Biochemist: This site on bacterial DNA polymerase subunit beta sets greasy, aromatic helical side chains among charged ones. How does a nanobody cover the first kind while satisfying the second?

The target: MWKRNGLGEKEMKRQEIIRKILENEKNIRDLGVETLFLFGSAVRGDLLPESDIDILVSFAVPADYRKYINLKFFLEEILDRPVDLVMESALKPRIRKKVESEMIRVA

The starting nanobody: QVQLQESGGGTVQPGGSLKLSCSAAPEFTSSSYVMGWFRQAPGQEREFVAGIGKSGRFAYYADSVKGRFTISRDNAMNAVYLQMNSVKAEDTAVYYCAALRKLGSLNDPEKYDYWGQGTQVTVSS

Folding the sequences together gives this model.
């Protein structure tokens, strides 16, 4: 009953994010993305309704501001949620291990 | 027949403000599109200024205008706006409104399906 709905709701939210990204994988690749990872509260199952979705990106070639904003906008449009888009090159050493230990590859 | 039409262009002093409007024809349902503003100065390629998602919830800006320009949309009025504040000489250009049907690159003018005819903005003392 309520226990199954609670677990199912968390799983459905994560699976919905993954599904939307996979459905748009070609467009994401065309934006210059090499890898995308989901991390943070969306992976842990404690994503609040208005919280940002944490995504780690690696671009196939060094990205400029234009590539970054283009991908951030694309992800926010398909997910209809704020996205905290972090470039791998900008990931600080003190939090890198934690992010890498929990992240799930989604593209 | 023109589907998108810009208005509000003109001459403005450096540091001043100007508001551009983009009206869609009644049969053109702008809410079905991601909308963008682009600009083109003489001898330059058309460059991205700002973009806004279908719902109006998410907006993005070229680095050169961030903090000075605000894009917005009113889907009930079938309109998109560009509020230009703290204008600079380098903002002098023809400004174009554009619509993107297939979600893709926001800042690539070649991906946009429909364009207005443009409105001139001139920043001069």
């Amino acid at each position: 009953m309520w226990k199954r709905n609670g677990l199912g709701e968390k799983e459905m939210k994560r699976q919905e994010i993954i599904r939307k990204i996979l459905e748009n994988e070609k467009n994401i690749r065309d934006l210059g993305v090499e890898t995308l990872f989901l991390f943070g509260s969306a992976v842990r199952g404690d994503l609040l309704p208005e919280s940002d979705i944490d995504i780690l990106v690696s671009f196939a070639v060094p990205a400029d501001y234009r590539k970054y904003i283009n991908l951030k906008f694309f992800l926010e449009e398909i997910l209809d949620r704020p996205v905290d888009l972090v470039m791998e090159s900008a990931l600080k050493p003190r939090i890198r291990k934690k992010v890498e230990s929990e992240m799930i590859r989604v593209a | 027949q023109v589907q998108l039409q810009e208005s509000g262009g003109g001459t403005v002093q450096p540091g001043g403000s100007l508001k551009l409007s983009c009206s869609a024809a009644p049969e053109f349902t702008s809410s079905s599109y991601v909308m963008g503003w682009f600009r083109q100065a003489p001898g330059q390629e058309r460059e991205f200024v700002a973009g806004i998602g279908k719902s109006g919830r998410f907006a993005y800006y070229a680095d050169s205008v961030k903090g000075r320009f605000t894009i917005s949309r009113d889907n009930a009025m079938n309109a998109v706006y560009l509020q230009m504040n703290s204008v600079k000489a380098e903002d002098t250009a023809v400004y174009y409104c554009a619509a993107l049907r297939k979600l893709g690159s926001l800042n690539d003018p070649e991906k946009y399906d429909y364009w207005g005819q443009g409105t001139q903005v001139t920043v001069s003392s």

Structural biologist: Every structure and verdict on binding here comes from prediction, not measurement. Numbering is sequential along each chain, with no antibody scheme. The binder's Val34, Tyr60 and Leu106 surround target Phe73. CDR2 meets the target's acidic Glu76, Glu77 and Asp80, while CDR3 reaches its Arg66, Asn70 and Phe74. Each step mutates the incumbent, the best design so far, and is compared with it.

Biochemist: What does Y60K do in CDR2?

Structural biologist: The calculation strongly disfavors it. Binder Tyr60 lies against target Lys72, Phe73 and Glu76 and hydrogen-bonds to that glutamate. Lysine could pair with the acid but probably cannot replace the ring's packing, and no reliable pose emerges.

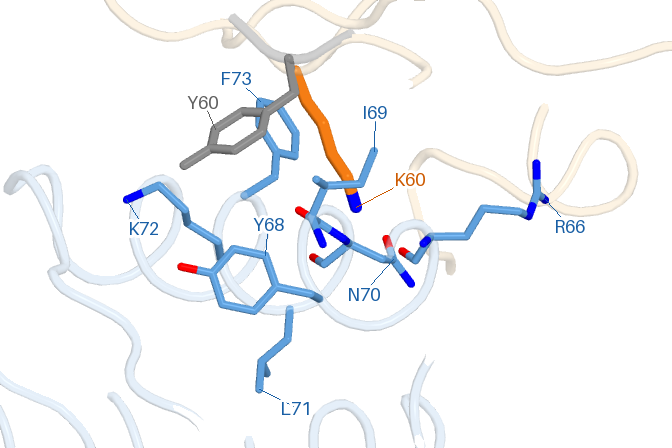
Y60K overlaid on the earlier pose near target Lys72 and Phe73, with the old side chain gray, the new one orange and target residues blue. Here and below, any dashes link polar atoms that lie close in one sampled model; some don't hold up in repeat predictions, and the text doesn't count them.

Biochemist: And R57L, F58R, L103S and L106W together?

Structural biologist: They are heavily disfavored, with no dependable placement. Binder Arg57 gives up the charge that pairs with target Asp80, while the packing residues Phe58, Leu103 and Leu106 all change size or polarity. The blame cannot be divided.

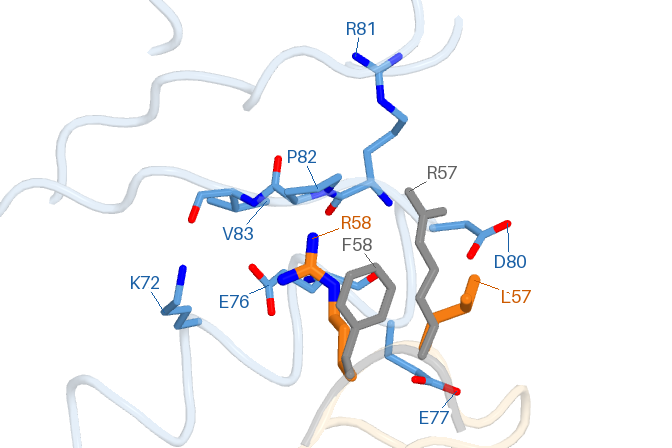
F58R and R57L on the earlier pose, near target Glu76 and Asp80.

Biochemist: How about R57N, F58K, L106N and N107Y?

Structural biologist: That set is also strongly disfavored, and its pose is uncertain. Asparagine offers neither binder Arg57's charge for target Asp80 nor binder Leu106's greasy surface for target Phe73, and either loss may contribute.

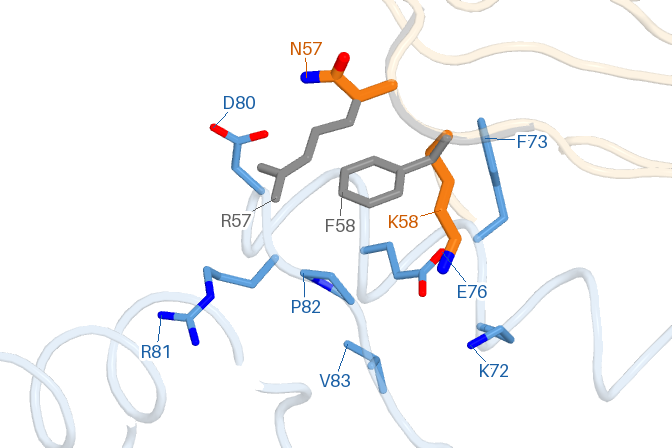
F58K and R57N on the earlier pose, beside target Asp80 and Arg81.

Biochemist: What of R57L, F58L, Y60F and L103I?

Structural biologist: The calculation disfavors them by a wide margin and settles on no pose. Hydrophobic character survives, but the binder loses the groups that bond to target Asp80 and Glu76, so greasiness alone may be insufficient.

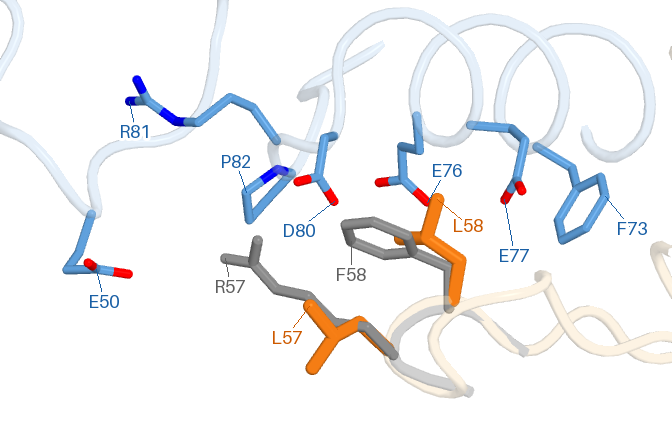
F58L and R57L on the earlier pose, near target Asp80 and Pro82.

Biochemist: Suppose the step is G53K, Y60V, S105E and L106I.

Structural biologist: It is sharply disfavored. The binder loses Tyr60's ring and the Ser105 hydroxyl that bonds to target Asn70, and gains bulk at Gly53. Without a trustworthy pose, these are only possible causes.

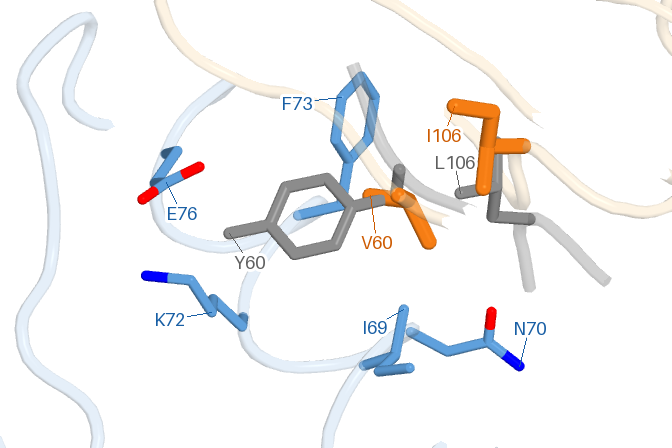
Y60V and L106I beside target Asn70, Phe73 and Glu76.

Biochemist: And I52W, Y60Q, G104Y and L106E?

Structural biologist: Strongly disfavored, with new contacts unresolved. Two binder residues covering target Phe73 turn more polar, and large rings enter positions that had little contact. Both changes could disturb the fit.

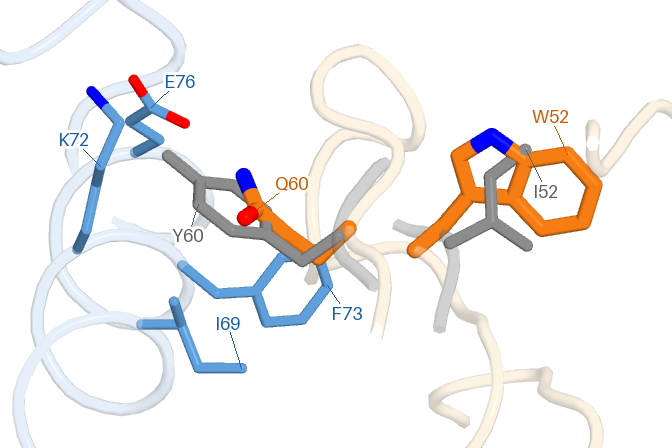
Y60Q and I52W on the earlier pose, near target Phe73 and Glu76.

Biochemist: What happens with I52P alone?

Structural biologist: It is heavily disfavored, and no convincing complex forms. Binder Ile52 has no persistent target contact, so proline may act indirectly, constraining the CDR2 backbone and removing its amide hydrogen.

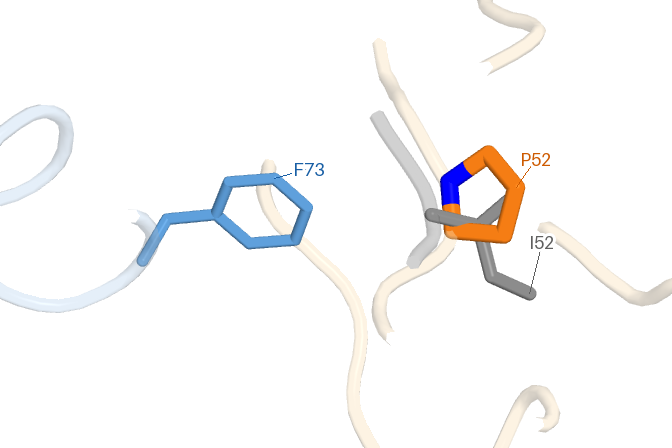
I52P on the earlier pose, with target Phe73.

Biochemist: And I52E at the same position?

Structural biologist: This mutation is favored, and Glu52 enters the incumbent. Like isoleucine, it makes no lasting contact with the target, so the contacts do not explain the gain.

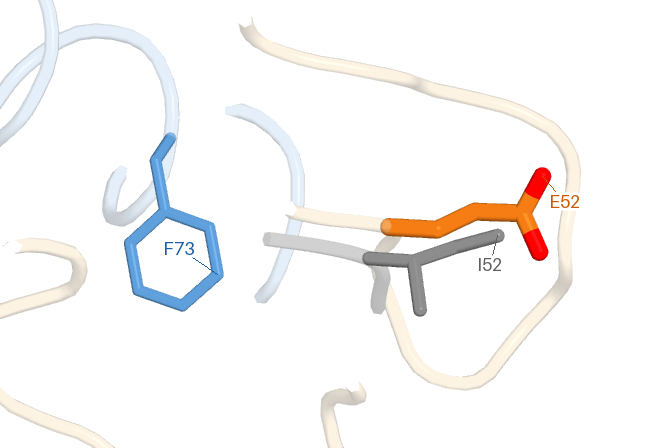
I52E with target Phe73.

Biochemist: What does F58R do on that background?

Structural biologist: The calculation disfavors it. Binder Phe58 rests against target Glu76, Asp80, Arg81 and Pro82. Arginine bonds to the Glu76 backbone and forms salt bridges with target Glu77 and Asp80, but leaves Arg81 and Pro82. Binder Arg57 also loses its bond to the Asp80 backbone, and binder Tyr60 its packing against target Lys72. Here the losses apparently outweigh the new charge pairs.

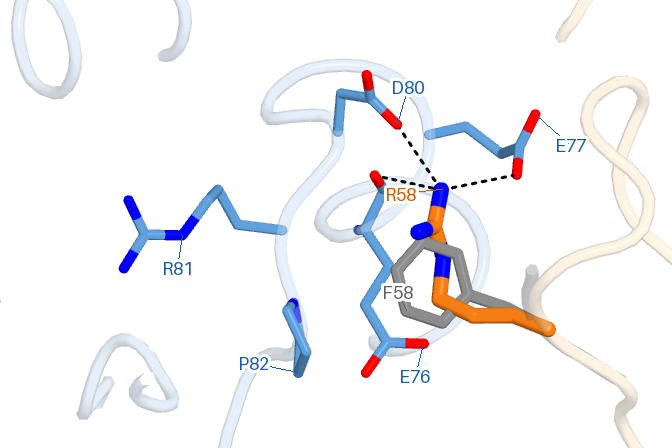
F58R among target Glu76, Glu77, Asp80, Arg81 and Pro82.

Biochemist: In CDR3, how do L103F, G104D, L106Y and N107S fare?

Structural biologist: They are strongly disfavored and cannot be placed reliably. Both binder leucines touch target Phe73, where larger rings might crowd, and serine may not sustain binder Asn107's hydrogen bonding with target Arg66 and Asn70.

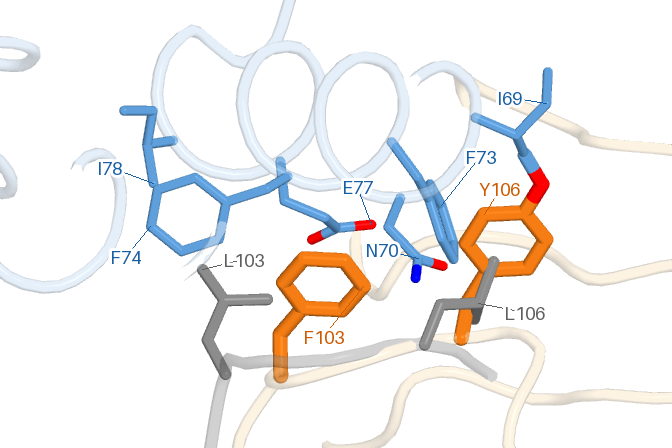
L103F and L106Y near target Asn70, Phe73 and Phe74.

Biochemist: What about the CDR2 charge reversal K54E?

Structural biologist: It is disfavored by a large margin. Binder Lys54 bonds through its backbone to target Glu77, which glutamate only grazes, perhaps because the acids repel. Binder Ser105 loses its bond to target Asn70, although binder Asp108 gains a salt bridge with target Arg66.

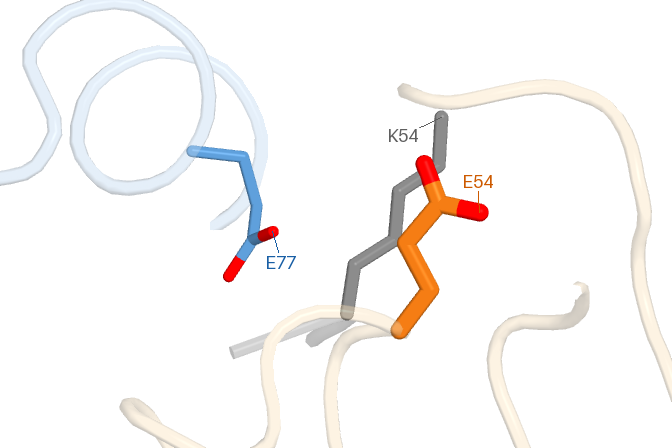
K54E beside target Glu77.

Biochemist: And V34P, K54W, F58Y and N107F?

Structural biologist: The calculation strongly disfavors these, leaving the pose unsettled. Proline could distort CDR1 where binder Val34 meets target Phe73, but the three aromatic substitutions could matter too.

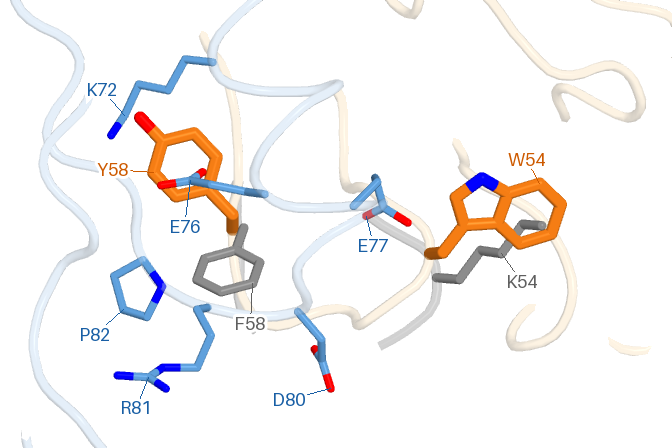
F58Y and K54W on the earlier pose, near target Glu77 and Asp80.

Biochemist: What comes of G53R?

Structural biologist: It is heavily disfavored, with no credible pose. Binder Gly53 just brushes target Glu77. Arginine's charge should suit that neighbor, so CDR2 may need glycine's small size or backbone freedom.

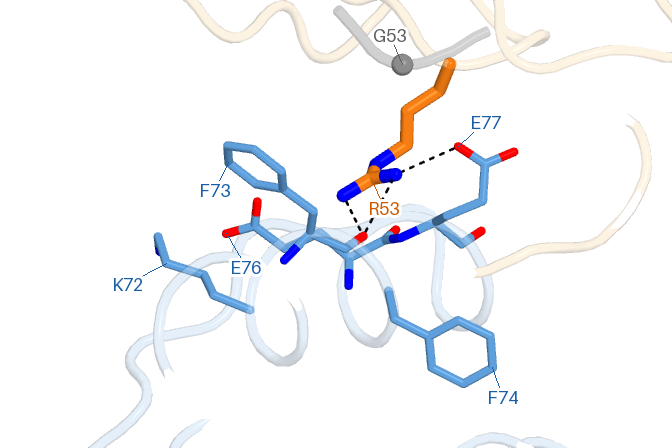
G53R near target Phe73, Glu76 and Glu77.

Biochemist: And S55Y, further along CDR2?

Structural biologist: That is disfavored. Binder Ser55 skims target Asp80, and tyrosine merely skims Glu77 as well, seemingly adding bulk without useful packing.

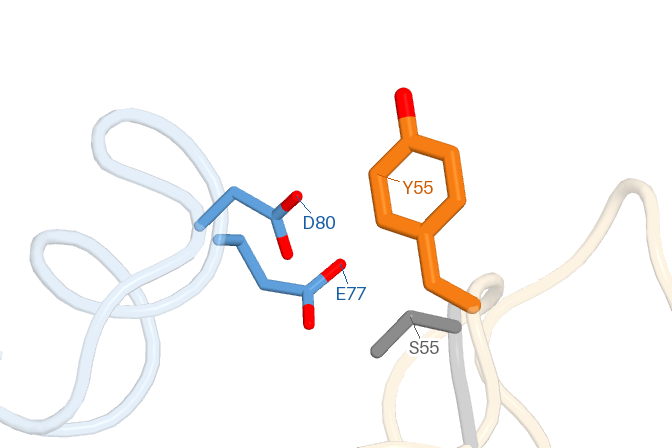
S55Y beside target Glu77 and Asp80.

Biochemist: How do K54N, F58E, Y60D and L103I compare?

Structural biologist: They are sharply disfavored against the incumbent. Two binder rings become acids near target Glu76 and Asp80. Repulsion and lost packing are plausible, though no reliable pose confirms them.

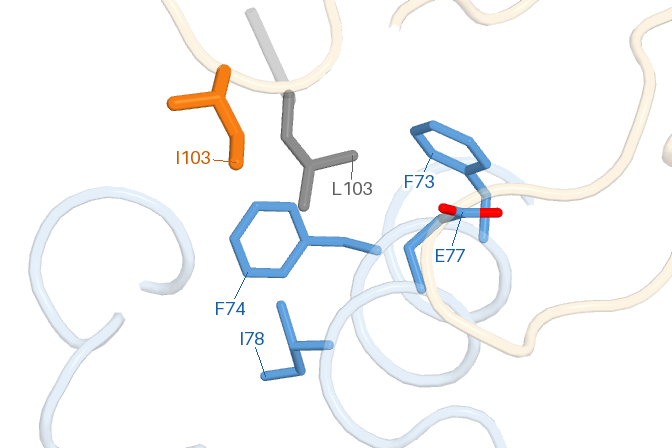
L103I on the earlier pose, near target Phe73, Phe74 and Glu77.

Biochemist: What about R57Y, L100M, L103Y and G104M?

Structural biologist: Strongly disfavored again, with uncertain placement. The binder loses Arg57's charge for target Asp80, and the altered CDR3 side chains may crowd target Phe73 and Phe74.

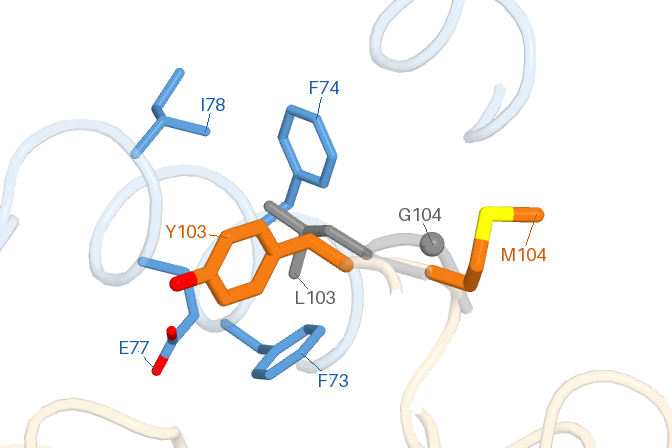
L103Y and G104M on the earlier pose, beside target Phe73 and Phe74.

Biochemist: What does N107L do in CDR3?

Structural biologist: The calculation favors it, so Leu107 joins Glu52 in the incumbent. Asparagine's side chain bonds to target Arg66 and Asn70. Leucine instead nestles against target Tyr65, Arg66 and Ile69, keeping a backbone bond to Asn70. Binder Asp108 now pairs with Arg66 and bonds to Asn70, apparently taking over the polar role. The binder's Tyr61 and Asp63 let go of target Tyr65, and its Tyr60 leaves target Lys72.

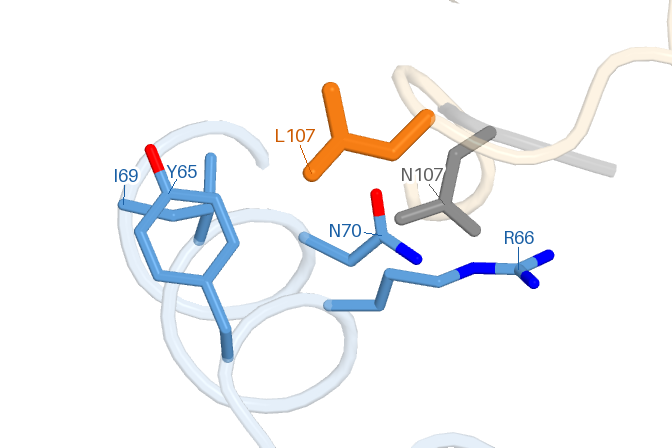
N107L among target Tyr65, Arg66, Ile69 and Asn70.

Biochemist: And V34E, F58L, G104T and L107I?

Structural biologist: That combination is heavily disfavored. Binder position 34 trades packing against target Phe73 for a like charge near target Glu77, a plausible penalty. Binder Leu58 lacks the ring's contact with target Pro82, and binder Lys54 loses its bond to Glu77. Gains do not compensate: the binder's Thr104 meets target Asn27, Leu31 and Phe74, its Tyr60 bonds to Glu77, and its Ile107 swaps target Tyr65 for Phe73.

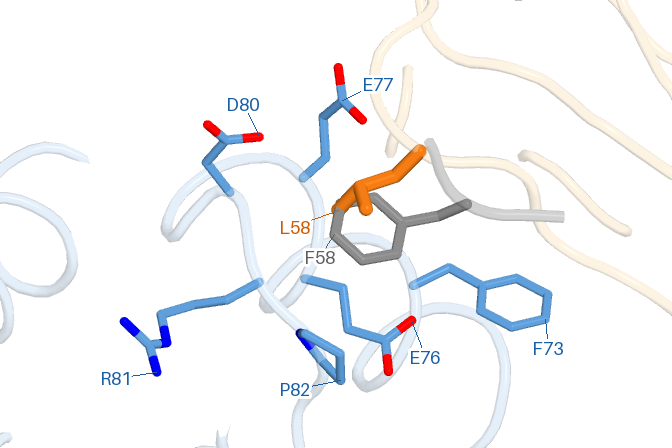
F58L near target Glu76, Asp80, Arg81 and Pro82.

Biochemist: What about T29D, E52I, F58R and S105Y?

Structural biologist: This set is favored and becomes the incumbent. Binder Ser105 by now hardly reaches target Asn70, whereas Tyr105 lies against target Leu31. Binder Arg58 trades the ring's contacts with target Arg81 and Pro82 for Phe73 packing, a bond to the Glu76 backbone and an Asp80 salt bridge. In CDR1, position 29 still makes no steady contact, and the restored Ile52 grazes target Phe73 as glutamate does. Since F58R alone is disfavored on an earlier background, context may matter, and no single mutation earns the credit.

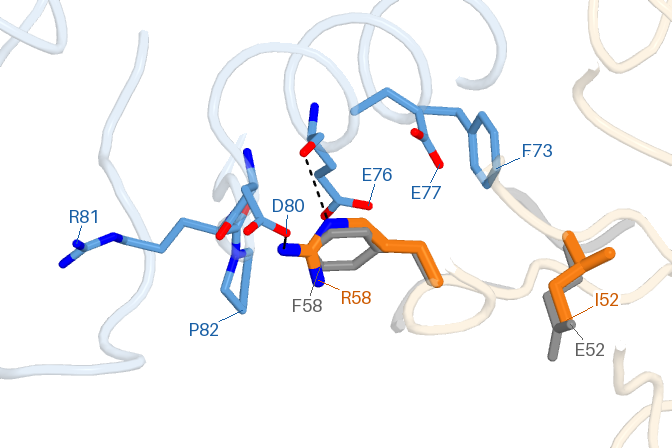
F58R and E52I near target Phe73, Glu76 and Asp80.

Biochemist: Which design is best overall?

Structural biologist: This incumbent, carrying T29D, F58R, S105Y and N107L. It is strongly favored over the start, with a confidently predicted interface.

Its sequence: QVQLQESGGGTVQPGGSLKLSCSAAPEFDSSSYVMGWFRQAPGQEREFVAGIGKSGRRAYYADSVKGRFTISRDNAMNAVYLQMNSVKAEDTAVYYCAALRKLGYLLDPEKYDYWGQGTQVTVSS

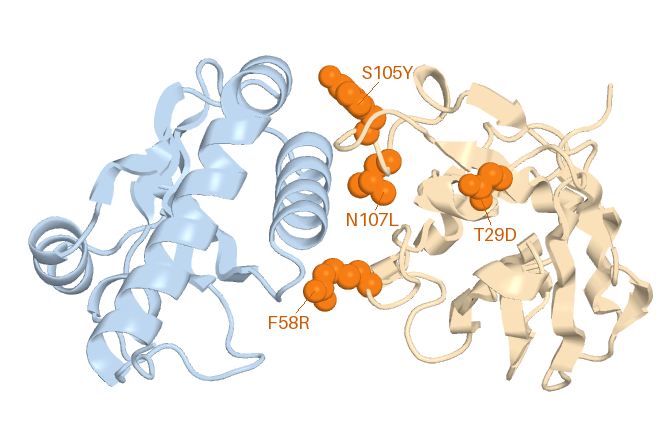
The whole final complex, with the target pale blue, the binder pale orange and side chains differing from the start as orange spheres.

Biochemist: So what does this target want from a binder?

Structural biologist: The predictions favor a hydrophobic center with complementary charges at its edges. The binder's Val34, Tyr60 and Leu106 cover target Phe73, with Tyr60 now bonding to target Tyr65, and its Leu103 covers target Phe74. Leucine at binder position 107, against target Arg66 and Ile69, is the one retained mutation supported on its own. Binder Tyr105 extends the packing to target Leu31.

At the edges, the predictions favor binder Arg57 facing target Asp80, binder Asp108 facing target Arg66, and CDR3 backbone bonds to target Asn70. Binder position 58 takes phenylalanine or, in the final combination, arginine. They disfavor replacing binder Tyr60 or Gly53, proline at 52, tyrosine at 55 and new acids facing the target's acidic patch. Larger rings at binder positions 103 and 106 also look best avoided, though that evidence comes only from combined mutations.